# Antibody design against a Bdellovibrionota Hpt domain

The target is an Hpt domain-containing protein from Bdellovibrionota, possibly a single domain of it. Its site is largely helical, combining a stretch near the N-terminus with residues farther along the chain. The binder is an antibody Fv.

Target: MKKMTIRIPSEMADIAPAYLEKRKRDLEGLKDALNRKDFEFISKLAHKTKGTAGGYGFTEMGNLAKALELAAKSGNYAETDEAFGHFHCHVESVEIEAQRFMSGTPRKV

Starting design: VH: QVQLVQSGAEVKKPGASVKVSCKASGYNFLLGNHHWVRQAPGQRLEWMGDILTLDGDTGYNQKFKGRVTITRDTSASTAYMELSSLRSEDTAVYYCARIVWYAFRSWGQGTLVTVSS VL: DIVMTQSPLSLPVTPGEPASISCRSRQSFLDSKIIKTLAWYLQKPGQSPQLLIYKASNRESGVPDRFSGSGSGTDFTLKISRVEAEDVGVYYCFQRVLDIITFGGGTKLEIK

Co-folded model of the target and the binder:
């Protein structure tokens, strides 16, 4: 799986890792829901990610969440499975670029 | 400086609820990841859950699912933790803490909650 | 279901001597993900915890250089090269995996 490094604005660096961890945690629940054909659960969670990801700097994740939401609303397993695969691959592959903060130095205000 | 100031000690009966506040200063509260960690007397630190202050997104330790609710009031720069259906085992010091990157770098002073009949 | 095991549980040390504290995870956390979160905290008597080491081996600003962290896989170590009286307290290891935070059971360091 190809790693994808994204550059997060310095003011978001404190919380972007936490956001990403929450979205990685969602992947198991989404996979289980897909196996149960629980498209309502998938569309609801994808809708939330679509609405929030951009604010943390995760623009492509938001786009993929939109595609996942639309597929789930259609109730089509094959389309939802494909859209979930793209979303899952992206979320697993994202790396946040390290900044001065990773050295233990407080960020200047 | 970053400061997390918690509400005062509380004494509760079993079955009641408690809501602990954590007022933040010294950083942009909207860009926060606030956590609640408790410590029963003589016991280890125990993570309860967190909130992202920007959009209110939460995560909970399943041990507390259904009993803990974490919220924030952005106009007051304050995070809250409410624990319901209290038991004597819930007697502990409750800390709020702020993760910066991947580690807790700011902690509140702690709030003692005593649950006794 | 992540479990962090610390040893020893109690660590009496003569001032000036070294100390070593072990933290073991049931799951391996060697991965290339950006969230490698193994950290060490000290809780001095009557105080809130304070960060010592993050990302397994990086010393937090203001922490004396006698503290060092190391390890990989499932085994991590905090070392104090020369224990001082101010180092008394309970040491906790910490990790964050898939938005779940787990602390070790603690190691009480005390002066003999």
């Amino acid at each position: 799986m190809k790693k994808m490094t994204i550059r997060i604005p310095s003011e978001m660096a404190d919380i972007a890792p936490a956001y990403l961890e929450k979205r990685k945690r969602d992947l198991e629940g989404l996979k289980d829901a897909l196996n149960r054909k629980d498209f309502e659960f998938i569309s609801k969670l994808a809708h939330k990610t679509k609405g929030t990801a951009g604010g943390y700097g995760f623009t492509e994740m938001g786009n993929l969440a939109k595609a996942l939401e639309l597929a789930a609303k259609s109730g089509n397993y094959a389309e939802t499975d494909e859209a979930f695969g793209h979303f899952h691959c992206h979320v697993e592959s994202v790396e946040i670029e390290a900044q001065r903060f990773m050295s233990g130095t407080p960020r200047k205000v | 400086q970053v400061q997390l100031v918690q509400s005062g000690a509380e004494v509760k009966k079993p079955g009641a609820s408690v809501k602990v506040s954590c007022k933040a200063s010294g950083y942009n509260f909207l860009l926060g990841n606030h956590h609640w960690v408790r410590q029963a007397p003589g016991q280890r630190l125990e993570w309860m859950g967190d909130i992202l202050t920007l959009d209110g997104d939460t995560g909970y330790n399943q041990k507390f699912k259904g009993r803990v609710t974490i919220t924030r009031d952005t106009s007051a720069s304050t995070a809250y933790m409410e624990l319901s259906s209290l038991r004597s085992e819930d007697t502990a010091v409750y800390y709020c803490a702020r993760i910066v990157w991947y580690a807790f770098r700011s902690w509140g002073q702690g709030t003692l909650v005593t649950v006794s009949s | 279901d992540i479990v962090m095991t610390q040893s020893p549980l109690s660590l009496p040390v003569t001032p000036g001597e070294p100390a070593s504290i072990s933290c073991r995870s049931r799951q391996s956390f060697l991965d290339s993900k950006i969230i490698k979160t193994l950290a060490w905290y000290l809780q001095k008597p009557g105080q809130s915890p304070q960060l010592l080491i993050y990302k397994a081996s990086n010393r937090e600003s203001g922490v004396p250089d006698r503290f060092s962290g190391s390890g990989s896989g499932t085994d991590f170590t905090l070392k104090i090269s020369r224990v001082e009286a101010e180092d008394v307290g309970v040491y906790y290891c910490f990790q964050r995996v898939l938005d779940i935070i787990t602390f070790g059971g603690g190691t009480k360091l005390e002066i003999k």

Numbering is sequential along each chain. H: and L: mark the antibody's heavy and light chains, and unprefixed residues belong to the target. All structures and binding effects come from computer modelling, not measurement. Each step modifies the template, the best design so far, and its substitutions are dropped unless it becomes the new template.

## Step 1

H:Leu30Met/H:Gly32Asn/H:Asn33Lys/H:Asp57Glu alters two residues grazing Ile15, an asparagine against Ala18, and an aspartate paired with Arg23 and Lys48. Predicted affinity falls sharply, and the antibody cannot be placed reliably. Lysine may fit poorly beside Ala18, though its effect is not isolated.

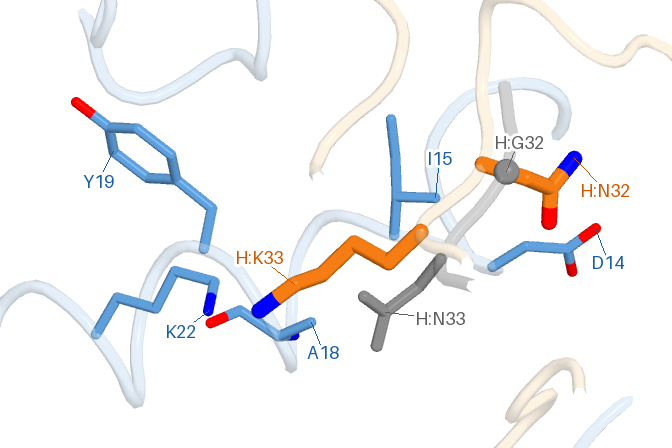
H:Asn33Lys and H:Gly32Asn overlaid on the template's pose near Ile15 and Ala18, with old side chains gray, new ones orange and target residues blue. The close-ups each come from a single predicted structure, whose polar contacts are dashed; only those that persist from model to model count as bonds in the text.

## Step 2

In H:Tyr102Phe/L:Ile34Gly/L:Leu98His/L:Ile100Pro, the tyrosine touches Pro17, L:Leu98 meets Glu21 and Lys24, and L:Ile100 meets Arg25. Predicted affinity falls. H:Phe102 moves to Val109, and CDR-L3 lets go of Glu21, Lys22, Lys24 and Arg25. Proline's constrained backbone may distort that loop.

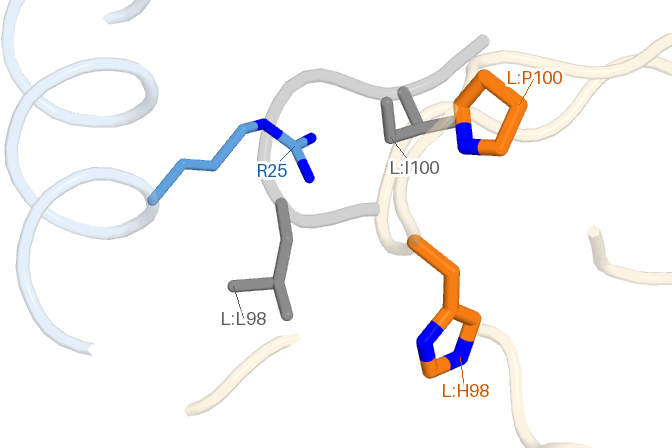
L:Leu98His and L:Ile100Pro near Arg25, with the old binder overlaid on the new pose.

## Step 3

H:Gly59Arg/L:Tyr54Phe/L:Leu98Ile/L:Asp99Leu changes a glycine brushing Lys22, the leucine whose backbone bonds to Glu21, and an aspartate paired with Lys22. The result is a steep fall in predicted affinity, with no dependable pose. A bulky positive arginine beside Lys22 is a plausible cause.

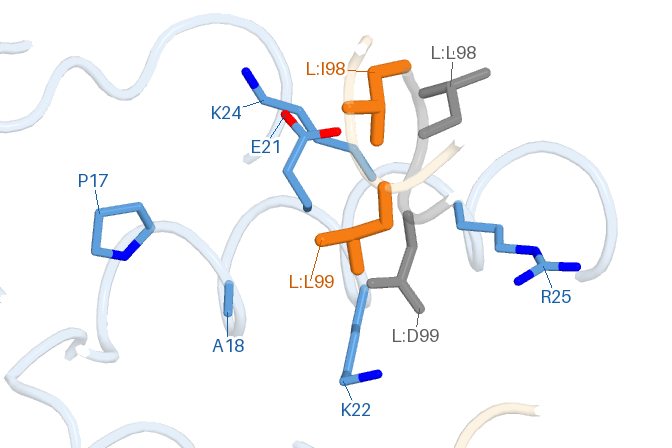
L:Asp99Leu and L:Leu98Ile overlaid on the template's pose near Glu21, Lys22 and Lys24.

## Step 4

H:Asp57Glu/H:Tyr102Phe/L:Ser32Met/L:Val97Thr involves the partner of Arg23 and Lys48, the ring on Pro17, and a valine skimming Glu21. Predicted affinity rises, making this the template. H:Glu57 loses the Lys48 salt bridge but keeps Arg23 and lies against Lys22. H:Phe102 stays on Pro17, and H:Trp101 gains Ile8. Glutamate's extra reach may suit this basic patch, although the credit is shared.

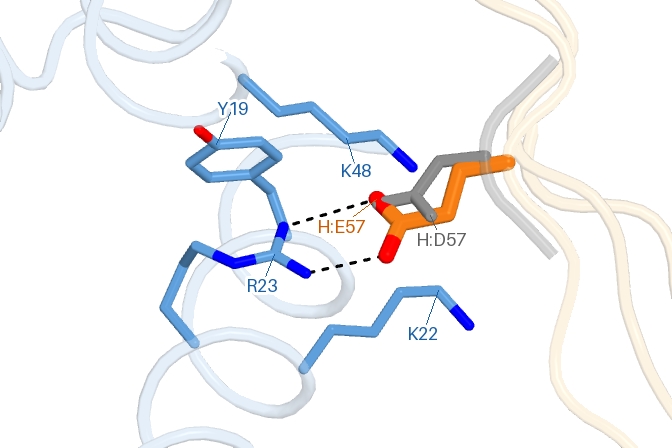
H:Asp57Glu near Lys22, Arg23 and Lys48.

## Step 5

H:Asp50Glu/H:Trp101Met/L:Tyr54Trp/L:Asp99Tyr replaces both acids paired with Lys22 and the tryptophan against Ile8, Ala13 and Ala98. Here predicted affinity falls. H:Glu50 keeps its salt bridge and L:Tyr99 hydrogen-bonds to Glu28, but H:Met101 only skims Ala13 and Phe101. A slim methionine probably cannot cover this hydrophobic surface as the broad indole does.

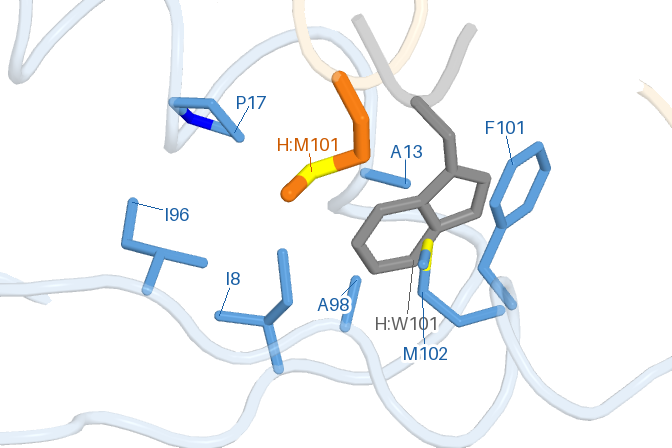
H:Trp101Met near Ile8, Ala13 and Phe101.

## Step 6

H:Asn33Lys/H:Leu52Met/H:Asp55Arg/L:Ser61Lys affects the asparagine on Asp14 and Ala18, the leucine among Ile15, Tyr19, Lys22 and Tyr56, and the aspartate hydrogen-bonded to Tyr56. Predicted affinity falls heavily, and no credible complex emerges. Added positive charge likely clashes with the nearby basic residues, and arginine cannot accept a hydrogen bond as aspartate can.

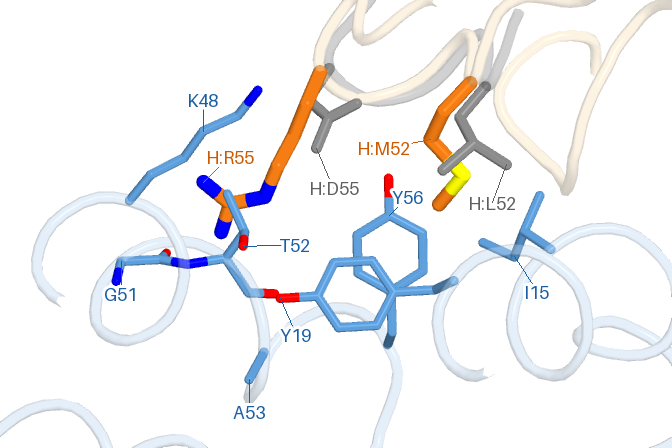
H:Leu52Met and H:Asp55Arg overlaid on the template's pose near Ile15, Tyr19 and Tyr56.

## Step 7

Before H:Leu31Lys/H:Asn33Thr/H:Leu54Phe/L:Ile100Val, these positions contact Glu11 and Met12, Asp14 and Ala18, Ile15 and Tyr56, and Arg25, respectively. Predicted affinity holds about level, so the template stays. H:Lys31 pairs with Glu11, H:Thr33 hydrogen-bonds to Asp14, and H:Phe54 covers Gly55 and Tyr56. Looser contact with Arg25 and lost packing at Pro17 and Lys24 may offset these gains.

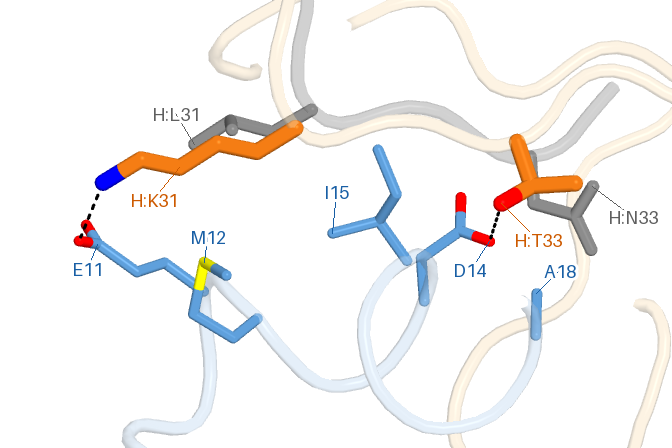
H:Leu31Lys and H:Asn33Thr near Glu11, Met12, Asp14 and Ala18.

## Step 8

H:Asn33Arg/H:Leu52Ile/H:Arg105Phe/L:Asp99Gln revisits the asparagine on Asp14 and Ala18, the leucine among Ile15, Tyr19, Lys22 and Tyr56, and a partner of Lys22. A large fall in predicted affinity follows, and the antibody repositions. H:Arg33 pairs with Asp14, but the H:Arg98–Asp14 and H:Asp50–Lys22 bridges break, and H:Ile52 misses Tyr19 and Lys22. The new arginine may displace established pairings.

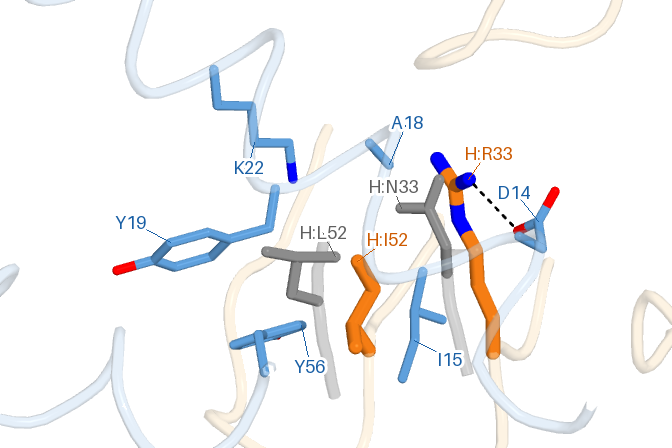
H:Leu52Ile and H:Asn33Arg near Asp14, Ile15 and Tyr56.

## Step 9

H:Ala103Ile/L:Arg96Ser/L:Leu98His/L:Asp99Gly mainly changes CDR-L3, where the arginine touches Ala18, the leucine Glu21 and Lys24, and the aspartate Glu21 and Lys22. Predicted affinity rises, and the variant becomes the template. L:His98 keeps the backbone bond to Glu21 and spans Lys24 and Arg25, while H:Asp55 gains Thr52. Smaller neighbours may let the loop settle against the helix. The light chain's salt bridge to Lys22 appears dispensable here.

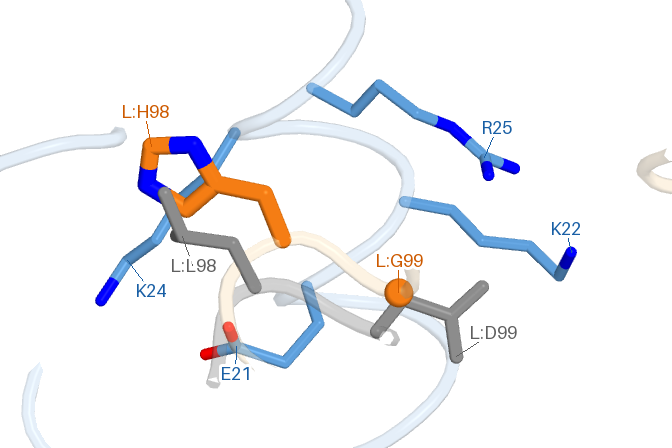
L:Leu98His and L:Asp99Gly near Glu21, Lys22, Lys24 and Arg25.

## Step 10

H:Leu30Tyr/H:Asp50Asn/H:Glu57Phe/H:Arg98Gly replaces a leucine grazing Ile15 and the charged partners of Lys22, Arg23 and Asp14. Predicted affinity falls far, leaving the binding mode uncertain. None of the replacements can form a salt bridge, which probably explains the loss.

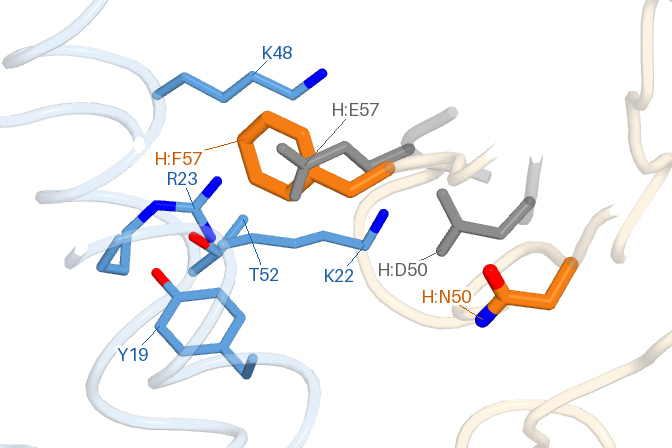
H:Glu57Phe and H:Asp50Asn near Lys22, Arg23 and Lys48.

## Step 11

H:Leu31Ile/H:Asn33Phe/H:Asp50Gln/L:Ser96Lys alters contacts with Glu11 and Met12, Ala18, Lys22 and, lightly, Glu21. Predicted affinity falls steeply, without a trustworthy pose. Glutamine likely leaves Lys22 short of a countercharge, and phenylalanine may crowd Ala18.

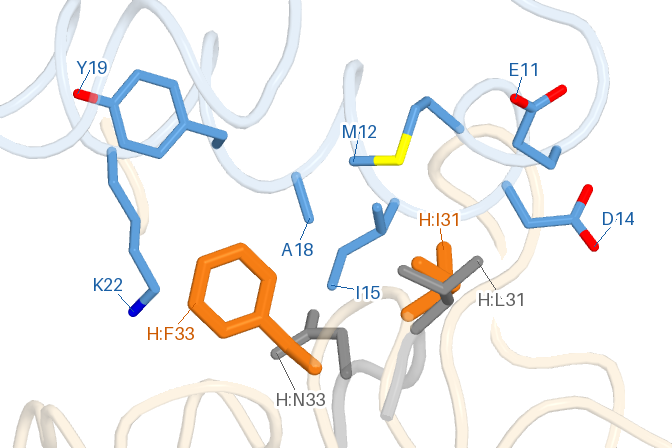
H:Leu31Ile and H:Asn33Phe overlaid on the template's pose near Glu11, Met12 and Ala18.

## Step 12

In H:Leu31Lys/H:Asn33Glu/H:Phe104Tyr/L:Thr97Arg, the leucine rests on Glu11 and Met12, the asparagine on Ala18, and the threonine skims Glu21. Predicted affinity falls sharply. The heavy-chain replacements keep those contacts, while L:Arg97 leaves Glu21 and L:His98 loses Lys24. These modest changes hardly explain the drop, though H:Glu33 may repel nearby Asp14.

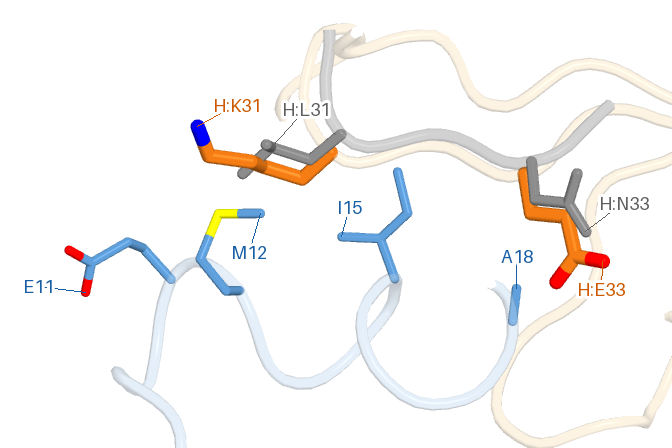
H:Leu31Lys and H:Asn33Glu near Glu11, Met12 and Ala18.

## Step 13

H:Leu31Lys/H:Asn33Ser/H:Glu57Asp/L:Ile100Pro changes the residues facing Glu11 and Met12, Ala18, the basic patch around Arg23, and Arg25. The fall in predicted affinity is large, and the placement is unreliable. Proline may again disturb CDR-L3, with shorter side chains at H:33 and H:57 possibly contributing.

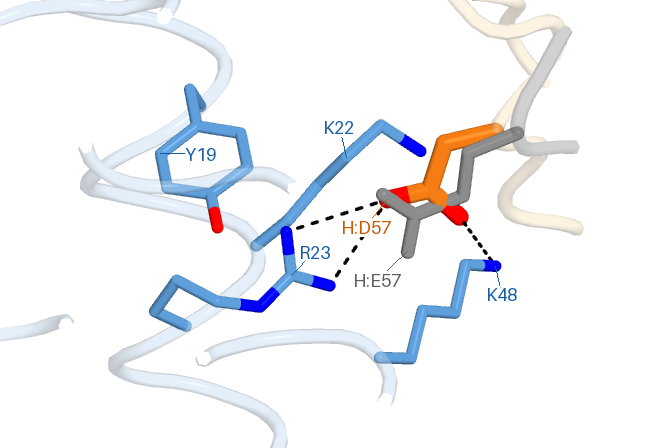
H:Glu57Asp near Lys22, Arg23 and Lys48.

## Step 14

H:Leu31Val/H:Leu54Val/H:Arg105Leu/L:His98Lys replaces the leucine on Glu11 and Met12, the leucine on Tyr56, and the histidine along Glu21, Lys24 and Arg25. Predicted affinity falls. L:Lys98 preserves the histidine's contacts, but both valines touch Ile15 instead of the leucines' partners, and H:Asp55 loses packing against Thr52 and Tyr56. Valine seems too short at these positions.

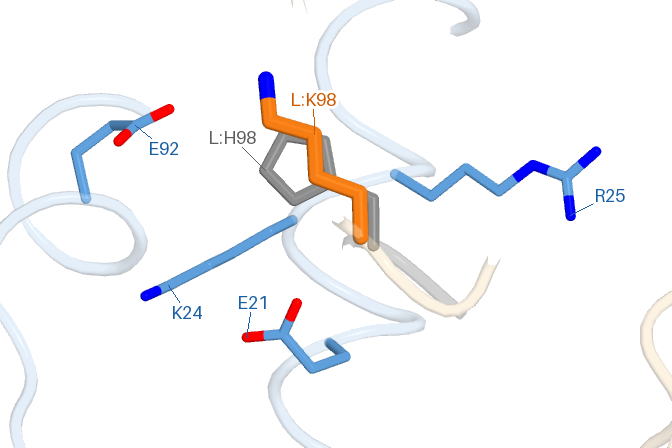
L:His98Lys near Glu21, Lys24 and Arg25.

## Step 15

H:Leu31Lys/H:Gly32Ser/H:Leu54Tyr/L:Ile35Asn changes the same two leucines, on Glu11 and Met12 and on Tyr56, plus the glycine brushing Ile15. Predicted affinity rises, giving a new template. H:Lys31 retains both contacts, and H:Tyr54 spreads across Met12, Gly55 and Tyr56. A flat ring suits the surface a glycine leaves open, so tyrosine is a likely contributor, though it is not tested alone.

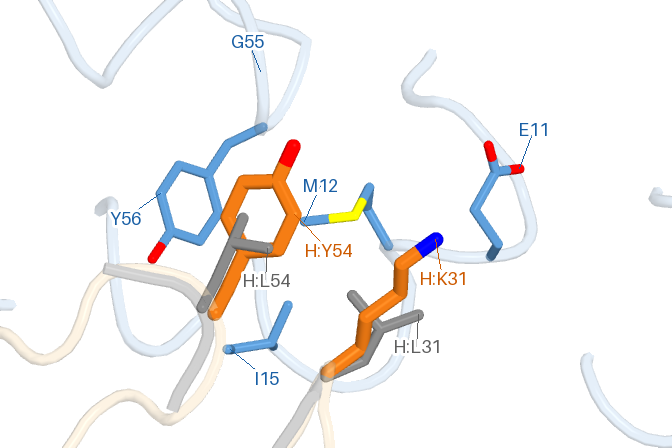
H:Leu31Lys and H:Leu54Tyr near Glu11, Met12, Gly55 and Tyr56.

## Step 16

H:Lys31Leu/H:Tyr54Leu/H:Glu57Asp/L:Ser96Arg restores starting residues at positions facing Glu11 and Met12, the Met12/Gly55/Tyr56 patch, Lys22 and Arg23, and Glu21. Predicted affinity falls markedly, and the antibody sits differently. L:Arg96 pairs with Glu21, but H:Leu54 keeps only Tyr56, H:Asp57 loses Lys22, and L:His98 no longer lies against Lys24 and Arg25. The new bridge apparently cannot repay the lost packing.

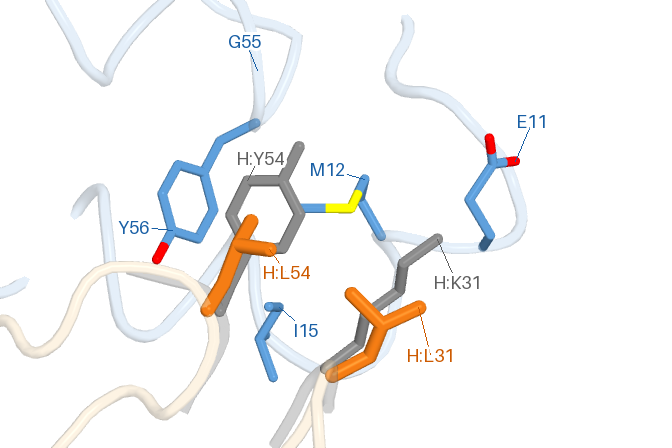
H:Lys31Leu and H:Tyr54Leu near Met12, Ile15 and Tyr56.

## Step 17

H:Lys31Tyr/H:Asn33Ser/H:Tyr54Phe/L:Ser96Pro replaces the residues on Glu11 and Met12, Ala18, the Met12/Gly55/Tyr56 patch and, loosely, Glu21. Predicted affinity falls by a wide margin. H:Tyr31 keeps its contacts, but H:Phe54 misses Met12, H:Ser33 only grazes Ile15 and Ala18, and L:His98 loses Arg25. Several small losses probably add up, perhaps alongside repulsion between L:Lys33 and Lys3.

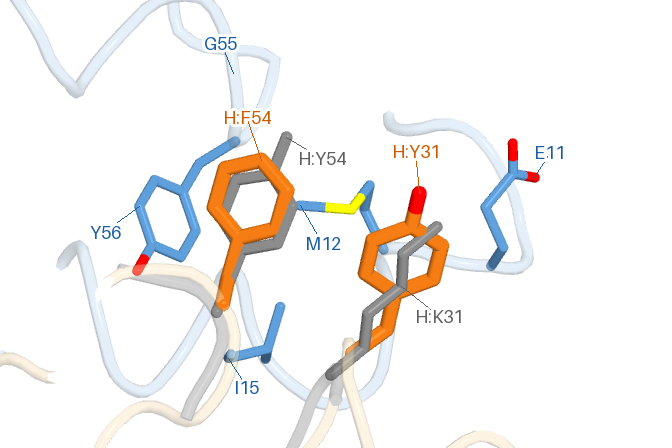
H:Tyr54Phe and H:Lys31Tyr near Met12, Gly55 and Tyr56.

## The resulting design

The best design is the step 15 template, which carries the substitutions of steps 4, 9 and 15. Its predicted affinity is far above that of the start, and its interface is modelled with confidence.

Final design: VH: QVQLVQSGAEVKKPGASVKVSCKASGYNFLKSNHHWVRQAPGQRLEWMGDILTYDGETGYNQKFKGRVTITRDTSASTAYMELSSLRSEDTAVYYCARIVWFIFRSWGQGTLVTVSS VL: DIVMTQSPLSLPVTPGEPASISCRSRQSFLDMKINKTLAWYLQKPGQSPQLLIYKASNRESGVPDRFSGSGSGTDFTLKISRVEAEDVGVYYCFQSTHGIITFGGGTKLEIK

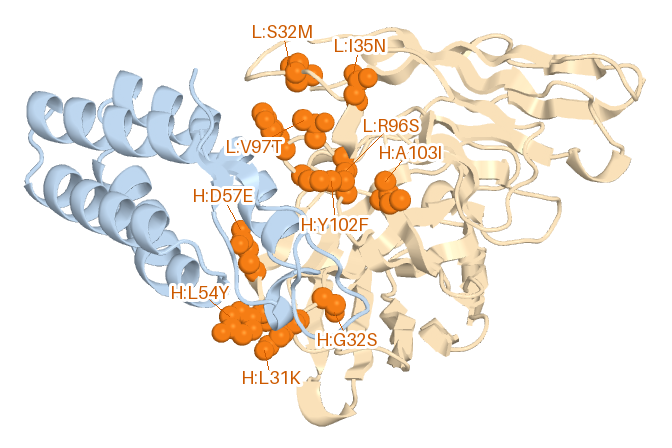
The whole final complex, with the target pale blue, the binder pale orange and side chains that differ from the start as orange spheres.

## What the target wants

The predictions favor complementary charges on the heavy chain: an acid at H:50 for Lys22, glutamate at H:57 for Arg23, and arginine at H:98 for Asp14. Around them, they favor H:Leu52 against Ile15 and Tyr19, H:Tyr54 over Met12, Gly55 and Tyr56, and H:Asp55 hydrogen-bonded to Tyr56. H:31 needs the length of lysine or leucine to reach Glu11 and Met12. CDR-H3 supplies aromatic rings, with H:Trp101 against Pro17, Ile96 and Phe101, and H:Phe102 against Pro17 and Glu21.

On the light chain, the favored arrangement is small residues at L:96 and L:99, the L:His98 backbone bonded to Glu21, and L:Ile100 against Arg25, which also pairs with L:Asp1.

The predictions argue against neutralizing H:50, putting arginine at H:55 or H:59, shrinking H:31, H:54 or H:101, and introducing proline into CDR-L3. H:33 is best left as asparagine, since threonine is the only replacement seen without a loss. Because substitutions always come in groups, each of these preferences is an inference.